# Mutating a nanobody against a bacterial nuclear transport factor 2 family protein

Our target is a bacterial protein of the nuclear transport factor 2 family.

Target sequence: MTKVAENAAIEVMENHIDALNNLDEERLIKTLHFPHYRLAGTRLTCWHTSERYLADFRERAGDRWASSRWNKLDVQRSSNEKVHLLVEVIRLDNYDKVITSFESLWVITQQEQKWAALFRSSFAES

Starting nanobody: QVQLQESGGGLVQAGGSLRLSCTASGRTDSLKDMGWFRQAPGKEREFVATVNLILGRTDYADSVKGRFTISRDNAKNTVYLQMNSLKPEDTAVYYCAASERPRGILRGEEVYWGQGTQVTVSS

Predicted structure:
């Protein structure tokens, strides 16, 4: 029965990247649980609310980022309520040139009938 | 529907400055990108500058980098184009553009256009 969970987790990731690329803030936060956690290096960030998450999201002004895509989106482990995804993200500028790529582990969980991302461990520098 | 109104065009000597304004009205809450194009006689319309209305990031055509600055006032639904060190080759009709897509200006996606404002730079 983990195929249902795995498909739900993949859908969360696809909705997330689409919302991100369209700067659709309402759809973006619907793909996340709150609190949401990101580990980058040894630095853990916790966004307790969607409002705080969006404030940080808007601070991307000044970097060259324009879009992202998943280059790899692999289920590593799953249960009926939790899926670990190993992902590779490619960040692109306005001209579709690669800025950077990095790996990340995403933890997608079902909580209160909602599949969303709870946690990610990223190898991005920031 | 979104409507765009440009202002600030005119005649200026080479080396001079002008500031263009574009105010959006109608259903402006869905706009994600605004910018400027220009068209000289006998030439194709070309990109000048864009500003992302969510993130504030700007982009410029190479021909205007360092001379032109785009800025926004979201409270007034207005973008500005400050044009400094103007050259005769900057002579064109300048069009305001807006899109409901984040990169819609550069990609030509769901673009609304203004009527244009003439900028003439004399020698």
């Amino acid at each position: 029965m983990t195929k249902v969970a795995e498909n739900a987790a993949i859908e969360v990731m696809e909705n997330h990247i689409d919302a991100l690329n369209n700067l659709d803030e309402e759809r973006l936060i619907k793909t996340l649980h709150f609190p949401h956690y990101r580990l980058a290096g040894t630095r853990l960030t916790c966004w307790h609310t969607s409002e705080r998450y969006l404030a940080d999201f808007r601070e991307r002004a000044g970097d060259r980022w324009a879009s992202s895509r998943w280059n790899k989106l692999d289920v590593q482990r799953s249960s009926n309520e939790k899926v670990h995804l190993l992902v590779e993200v490619i960040r692109l500028d306005n001209y579709d040139k690669v800025i950077t790529s990095f790996e990340s582990l995403w933890v997608i969980t079902q909580q209160e009938q909602k599949w969303a991302a709870l946690f990610r461990s990223s190898f991005a520098e920031s | 529907q979104v409507q765009l109104q440009e202002s600030g065009g005119g005649l200026v000597q080479a080396g001079g400055s002008l500031r263009l304004s574009c105010t959006a009205s109608g259903r402006t809450d869905s706009l994600k990108d605004m910018g400027w194009f220009r068209q000289a006689p006998g030439k194709e319309r070309e990109f000048v500058a864009t500003v992302n209305l969510i993130l504030g990031r700007t982009d410029y055509a190479d021909s205007v980098k360092g001379r032109f600055t785009i800025s926004r006032d979201n409270a007034k639904n207005t973008v500005y184009l400050q044009m400094n060190s103007l050259k005769p080759e900057d002579t064109a009709v300048y069009y305001c553009a807006a899109s409901e897509r984040p990169r819609g200006i550069l990609r030509g996606e769901e673009v609304y256009w203004g009527q244009g404002t003439q900028v003439t730079v004399s020698s």

Every structure here comes from a model, and every effect on binding is predicted from those structures rather than measured.

## Round 1: R107Y

We begin in the binder's CDR3, trading arginine for tyrosine. The starting design has no reliable placement on the target, so we can assign R107 no contacts. The predicted binding outlook for R107Y is negative. The variant finds no reliable placement either, so contacts cannot tell us why, and the start remains our working design.

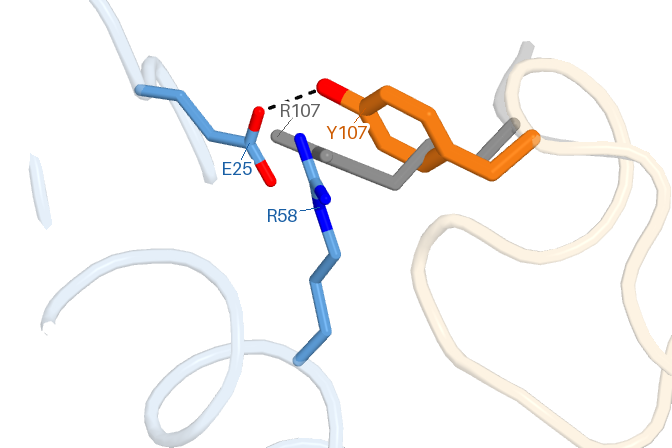
R107Y near target E25 and R58, with the old binder laid onto the new pose, the old side chain gray, the new one orange and target residues blue. The close-ups each come from a single predicted structure, whose polar contacts are dashed; only those that persist from model to model count as bonds in the text.

## Round 2: E110D

Next we shorten an acidic CDR3 residue, again with no known contacts. The predicted consequence for complex formation: essentially no difference. D110 makes no lasting contact with the target, which may be why, and we keep E110.

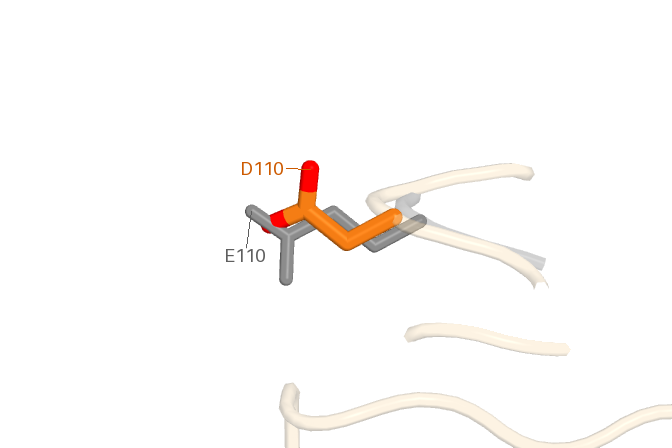
E110D, with no target residue near enough to draw.

## Round 3: L55Q and R57K

Now to CDR2, where leucine becomes glutamine and arginine becomes lysine. Neither old residue has contacts we can trust. Predicted binding after these mutations improves greatly, and this becomes the working design.

We now have a pose to read. Q55 hydrogen-bonds to the backbone of target F57. The binder's K57 bonds to the backbone of target R60 and W65, rests against target A61 and forms a salt bridge with target D63. Exposed backbone seems to suit these hydrogen-bond donors, though we cannot divide the credit between them.

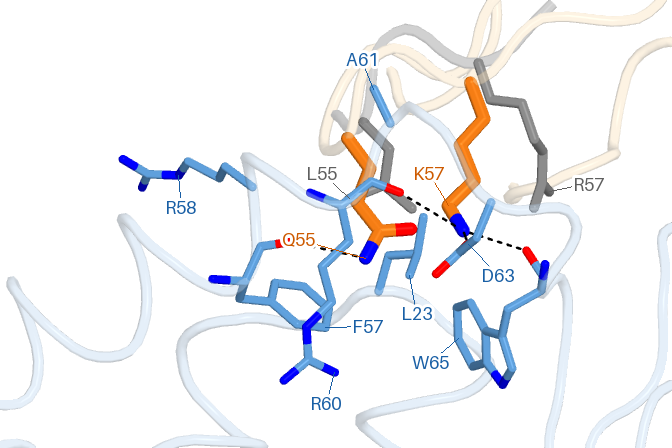
L55Q and R57K with target F57, R60, A61, D63 and W65.

## Round 4: N52M and L106Y

N52 in CDR2 grazes target L23, and L106 in CDR3 grazes target N94. We enlarge both. This variant's predicted binding is far weaker than the working design's. It has no dependable pose; crowding is possible, but either mutation could be responsible.

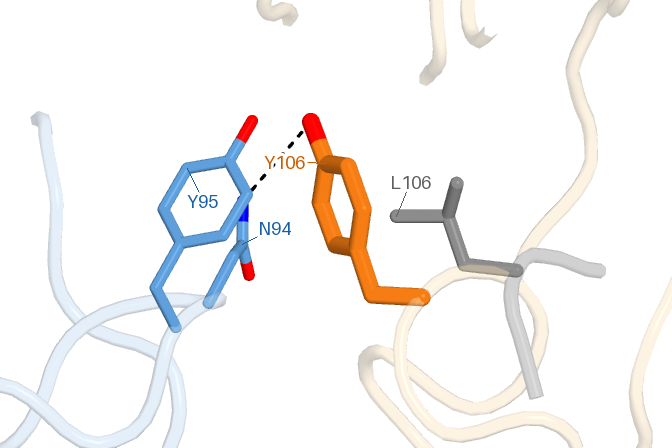
L106Y beside target N94 and Y95.

## Round 5: N52L

Here we change N52 alone, offering a leucine to its glancing neighbour, target L23. The predicted outcome for engagement of the target is a large loss. The pose becomes uncertain. So slight a contact hardly explains that, and the asparagine may instead support the shape of CDR2.

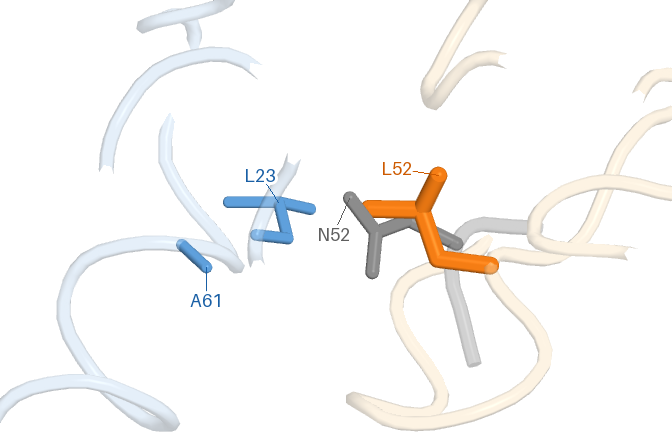
N52L with target L23 and A61.

## Round 6: S99A and R101K

We make two conservative mutations in CDR3, where S99 has no stable target contact and R101 just brushes target N22. The binding outlook is predicted to be positive, and we carry both forward.

Neither new residue holds a contact, but the binder's R103 gains a hydrogen bond to the backbone of target D93. Perhaps one or both mutations help indirectly, by letting the loop settle differently.

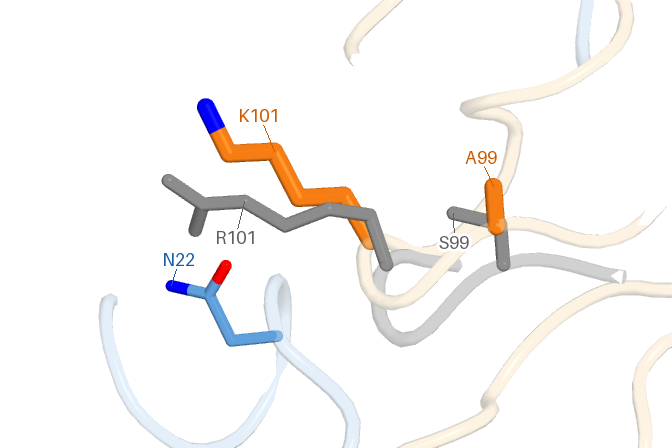
S99A and R101K with target N22.

## Round 7: N52D

Back at N52, still skimming target L23, we keep the shape and add a negative charge. The computed consequence for complex formation is a large loss. No convincing pose remains. Since leucine and aspartate both fail here, the neutral amide itself probably matters.

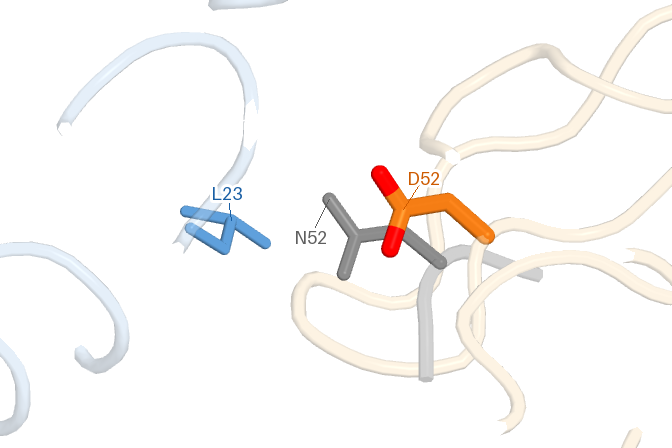
N52D beside target L23.

## Round 8: D59S and R107W

D59 in CDR2 hydrogen-bonds to target N94 and Y95 and lies against that tyrosine, while R107 forms a salt bridge with target D96. We remove both binder charges. Predicted binding deteriorates.

The nanobody sits differently, with S59 bonding to target N22 and W107 lying against target L23, F57 and R58. The tryptophan may favor that partly hydrophobic patch, but the new contacts apparently do not repay those lost.

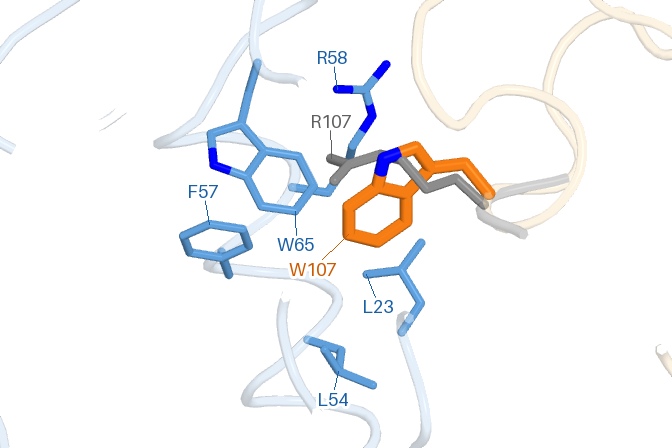
R107W with target L23, F57 and R58, the old binder laid onto the new pose.

## Round 9: G56V

G56 lies between the binder's Q55 and K57, in faint contact with target A61. We give it a branched side chain. This variant's modelled binding is weaker than the working design's.

V56 finds no steady partner, K57 loses its packing against target A61, and R103 loses its bond to target D93. Glycine allows backbone shapes that valine resists, and this turn may need one.

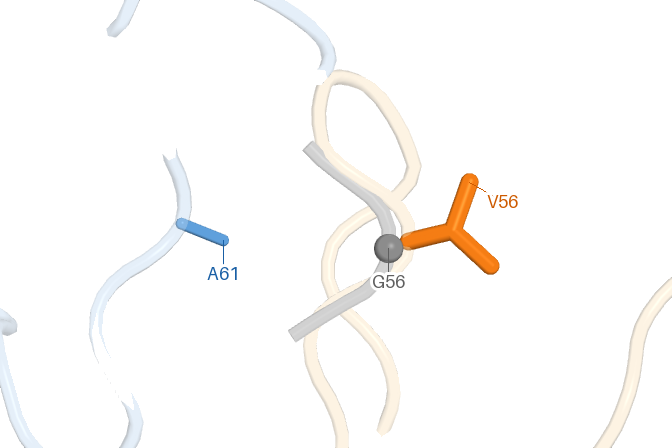
G56V beside target A61.

## Round 10: K32Q and R103L

K32 in CDR1 bonds to the backbone of target N22 and leans on target L23. R103 rests against target A66 and N94, bonds to the backbone of target D93 and N94, and pairs with target D96. We make both neutral. The expected outcome for target engagement is a large loss.

The variant cannot be placed reliably. Leucine can make none of R103's polar contacts, a plausible cause, although K32Q may contribute.

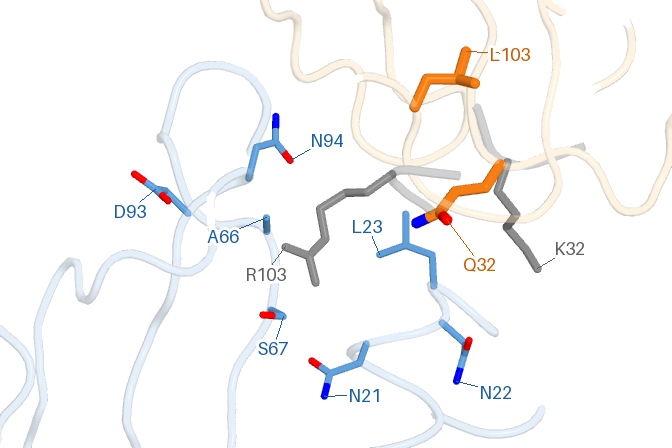
K32Q and R103L with target N22, L23, A66, D93 and N94, the variant laid onto the earlier pose.

## Round 11: I54L and L106A

I54 in CDR2 sits against target L23 and E25, and L106 now sits against target N94. We move a branch in the first and trim the second. The predicted binding outlook is strongly negative. No clear pose emerges, suggesting that close fit matters at one or both sites.

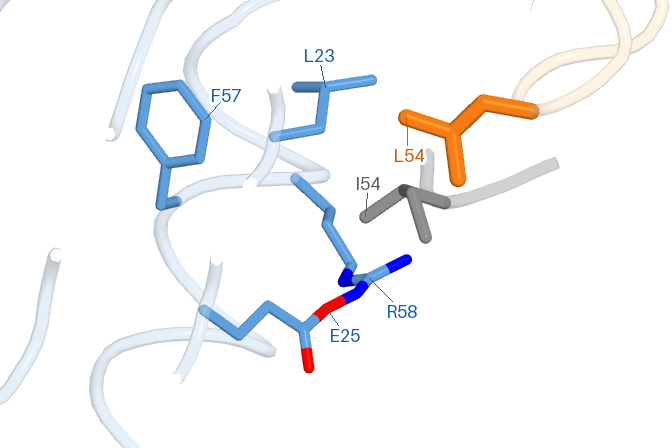
I54L with target L23, E25, F57 and R58.

## Round 12: K32R and L106E

We enlarge K32, which meets target N22 and L23, and put an acid in place of L106, against target N94. The predicted consequence for complex formation: a large loss.

There is no trustworthy pose to inspect. Glutamate may be unwelcome near the target's acidic D93 and D96, or arginine may fit poorly where lysine sat.

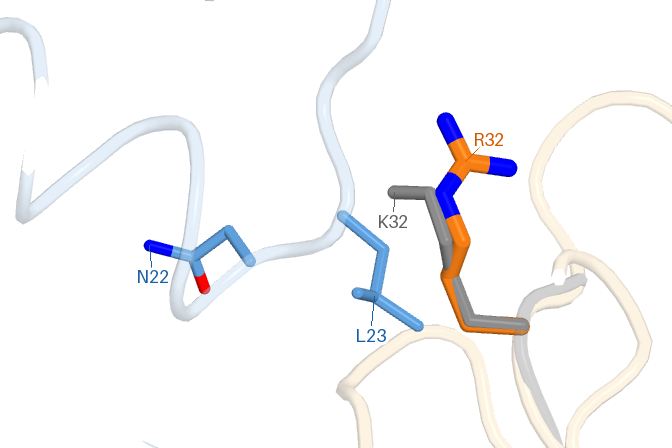
K32R with target N22 and L23, the variant laid onto the earlier pose.

## Round 13: N52G and L106F

Now we strip away the N52 side chain that brushes target L23, and make L106, against target N94, aromatic. Computed binding deteriorates sharply. The placement is unresolved. That fits a need for asparagine at 52, so we cannot judge the phenylalanine separately.

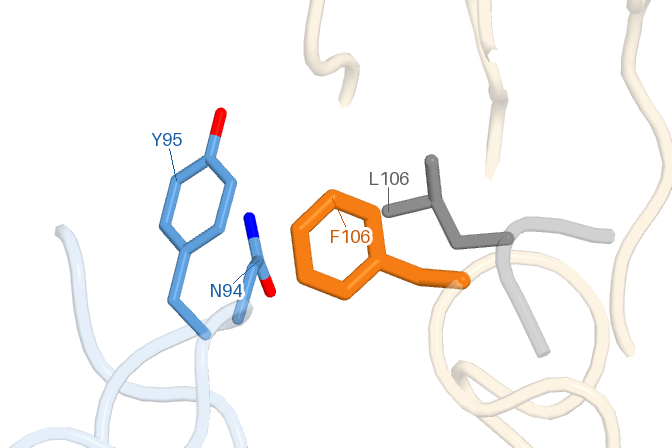
L106F beside target N94 and Y95.

## Round 14: D59R

What if we reverse the charge of D59, the hydrogen-bond partner of target N94 and Y95? This variant is predicted to bind far more weakly than the working design. It has no settled pose. Arginine may be too long for the site, or its charge may clash with nearby target R64.

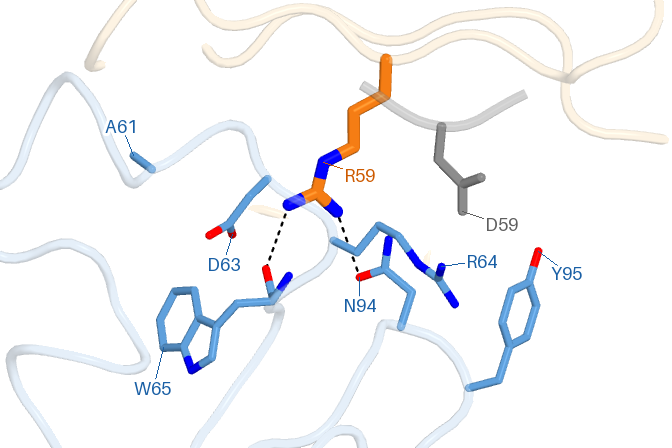
D59R with target D63, R64, W65, N94 and Y95.

## Round 15: Q55L and K57R

Here we restore two starting residues. Q55 bonds to the backbone of target F57. The binder's K57 bonds to the backbone of target W65, pairs with target D63 and lies against target R60 and A61, despite that arginine's like charge. The predicted outcome for engagement is a large loss.

L55 now rests against target L23 and W65, while R57 bonds to the backbone of target R64. These seem poor substitutes for the earlier polar contacts, in agreement with round 3.

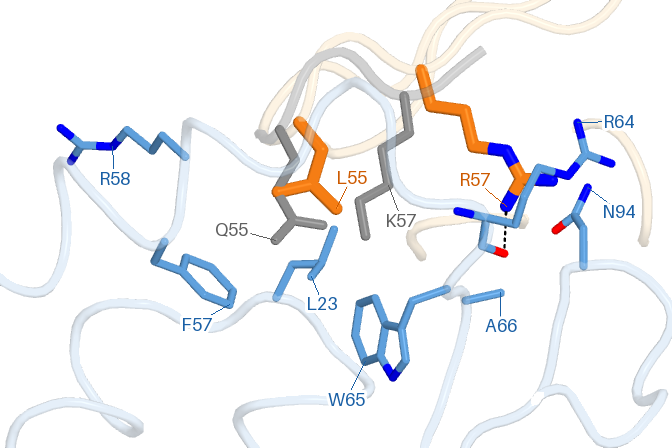
Q55L and K57R with target L23, F57, R64 and W65.

## Round 16: L106P and R107G

L106 presses against target N94, and R107 pairs with target D96. We replace them with proline and glycine. The computed binding outlook is strongly negative. The variant has no credible pose. Glycine cannot make the salt bridge, and both mutations could reshape CDR3.

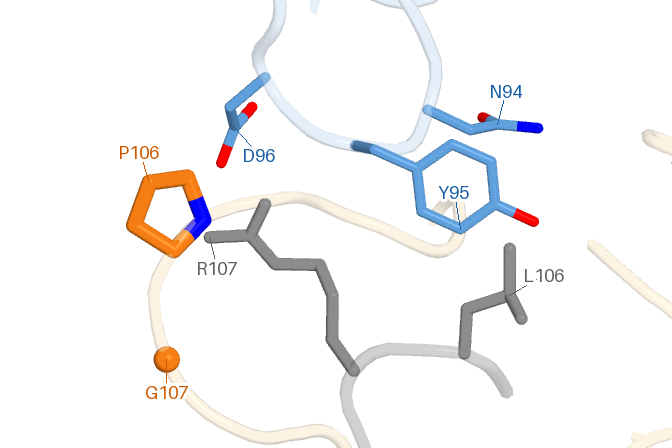
L106P and R107G with target N94, Y95 and D96, the variant laid onto the earlier pose.

## Round 17: D59L

D59 hydrogen-bonds to target N94 and Y95 and touches the tyrosine. We substitute leucine, similarly branched but nonpolar. Predicted binding improves, and we keep the mutation.

L59 nestles against target N94 and Y95, and the binder's L106 gains contact with Y95 as well. Nonpolar packing around the ring may be worth more than the hydrogen bonds of an aspartate, which is costly to pull out of water.

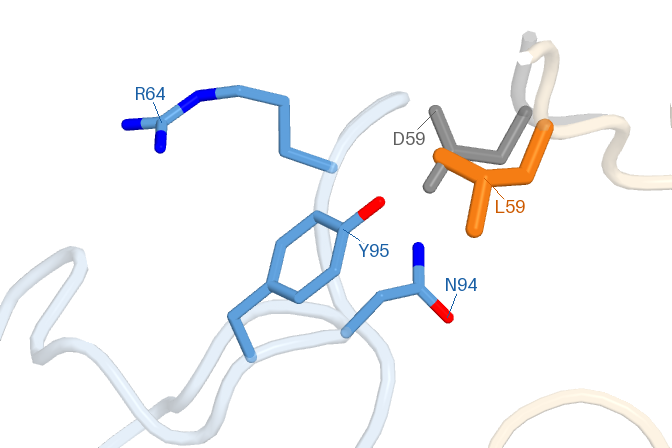
D59L with target R64, N94 and Y95.

## What this target wants from a binder

Our best design carries L55Q, R57K, D59L, S99A and R101K. Its predicted binding is far better than the start's, with moderate confidence in the modelled interface.

Final sequence: QVQLQESGGGLVQAGGSLRLSCTASGRTDSLKDMGWFRQAPGKEREFVATVNLIQGKTLYADSVKGRFTISRDNAKNTVYLQMNSLKPEDTAVYYCAAAEKPRGILRGEEVYWGQGTQVTVSS

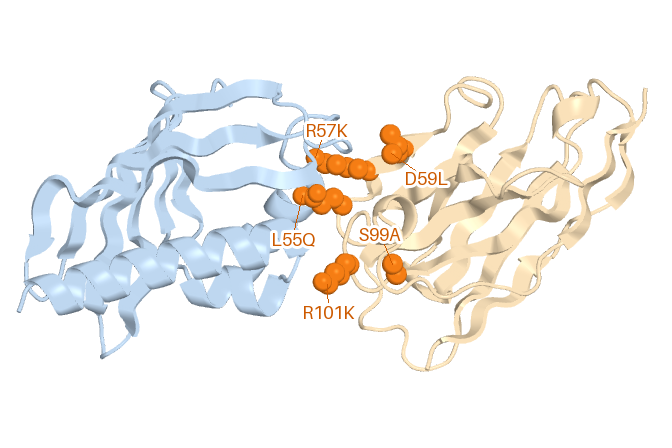
The final complex, with the target pale blue, the binder pale orange and side chains that differ from the start as orange spheres.

The predictions favor a CDR2 that offers hydrogen bonds to the target's backbone: glutamine at 55 reaching target F57, together with lysine at 57 reaching target W65. Alongside them, the binder's K32, I54 and P102 gather around target L23.

At the target loop from D93 to D96, the predictions favor medium-sized nonpolar side chains and positive charge. Binder leucines at 59 and 106 meet target Y95, and arginines at 103 and 107 pair with target D96, with R103 also bonding to the loop's backbone. Alanine at 99 and lysine at 101 are favored as a pair, apparently indirectly.

They disfavor replacing the binder's N52, putting valine at 56 or arginine at 59, and restoring the original pair at 55 and 57. Every variant altering binder position 32, 54, 103, 106 or 107 also has weaker predicted binding, though nearly all of that evidence comes from paired mutations.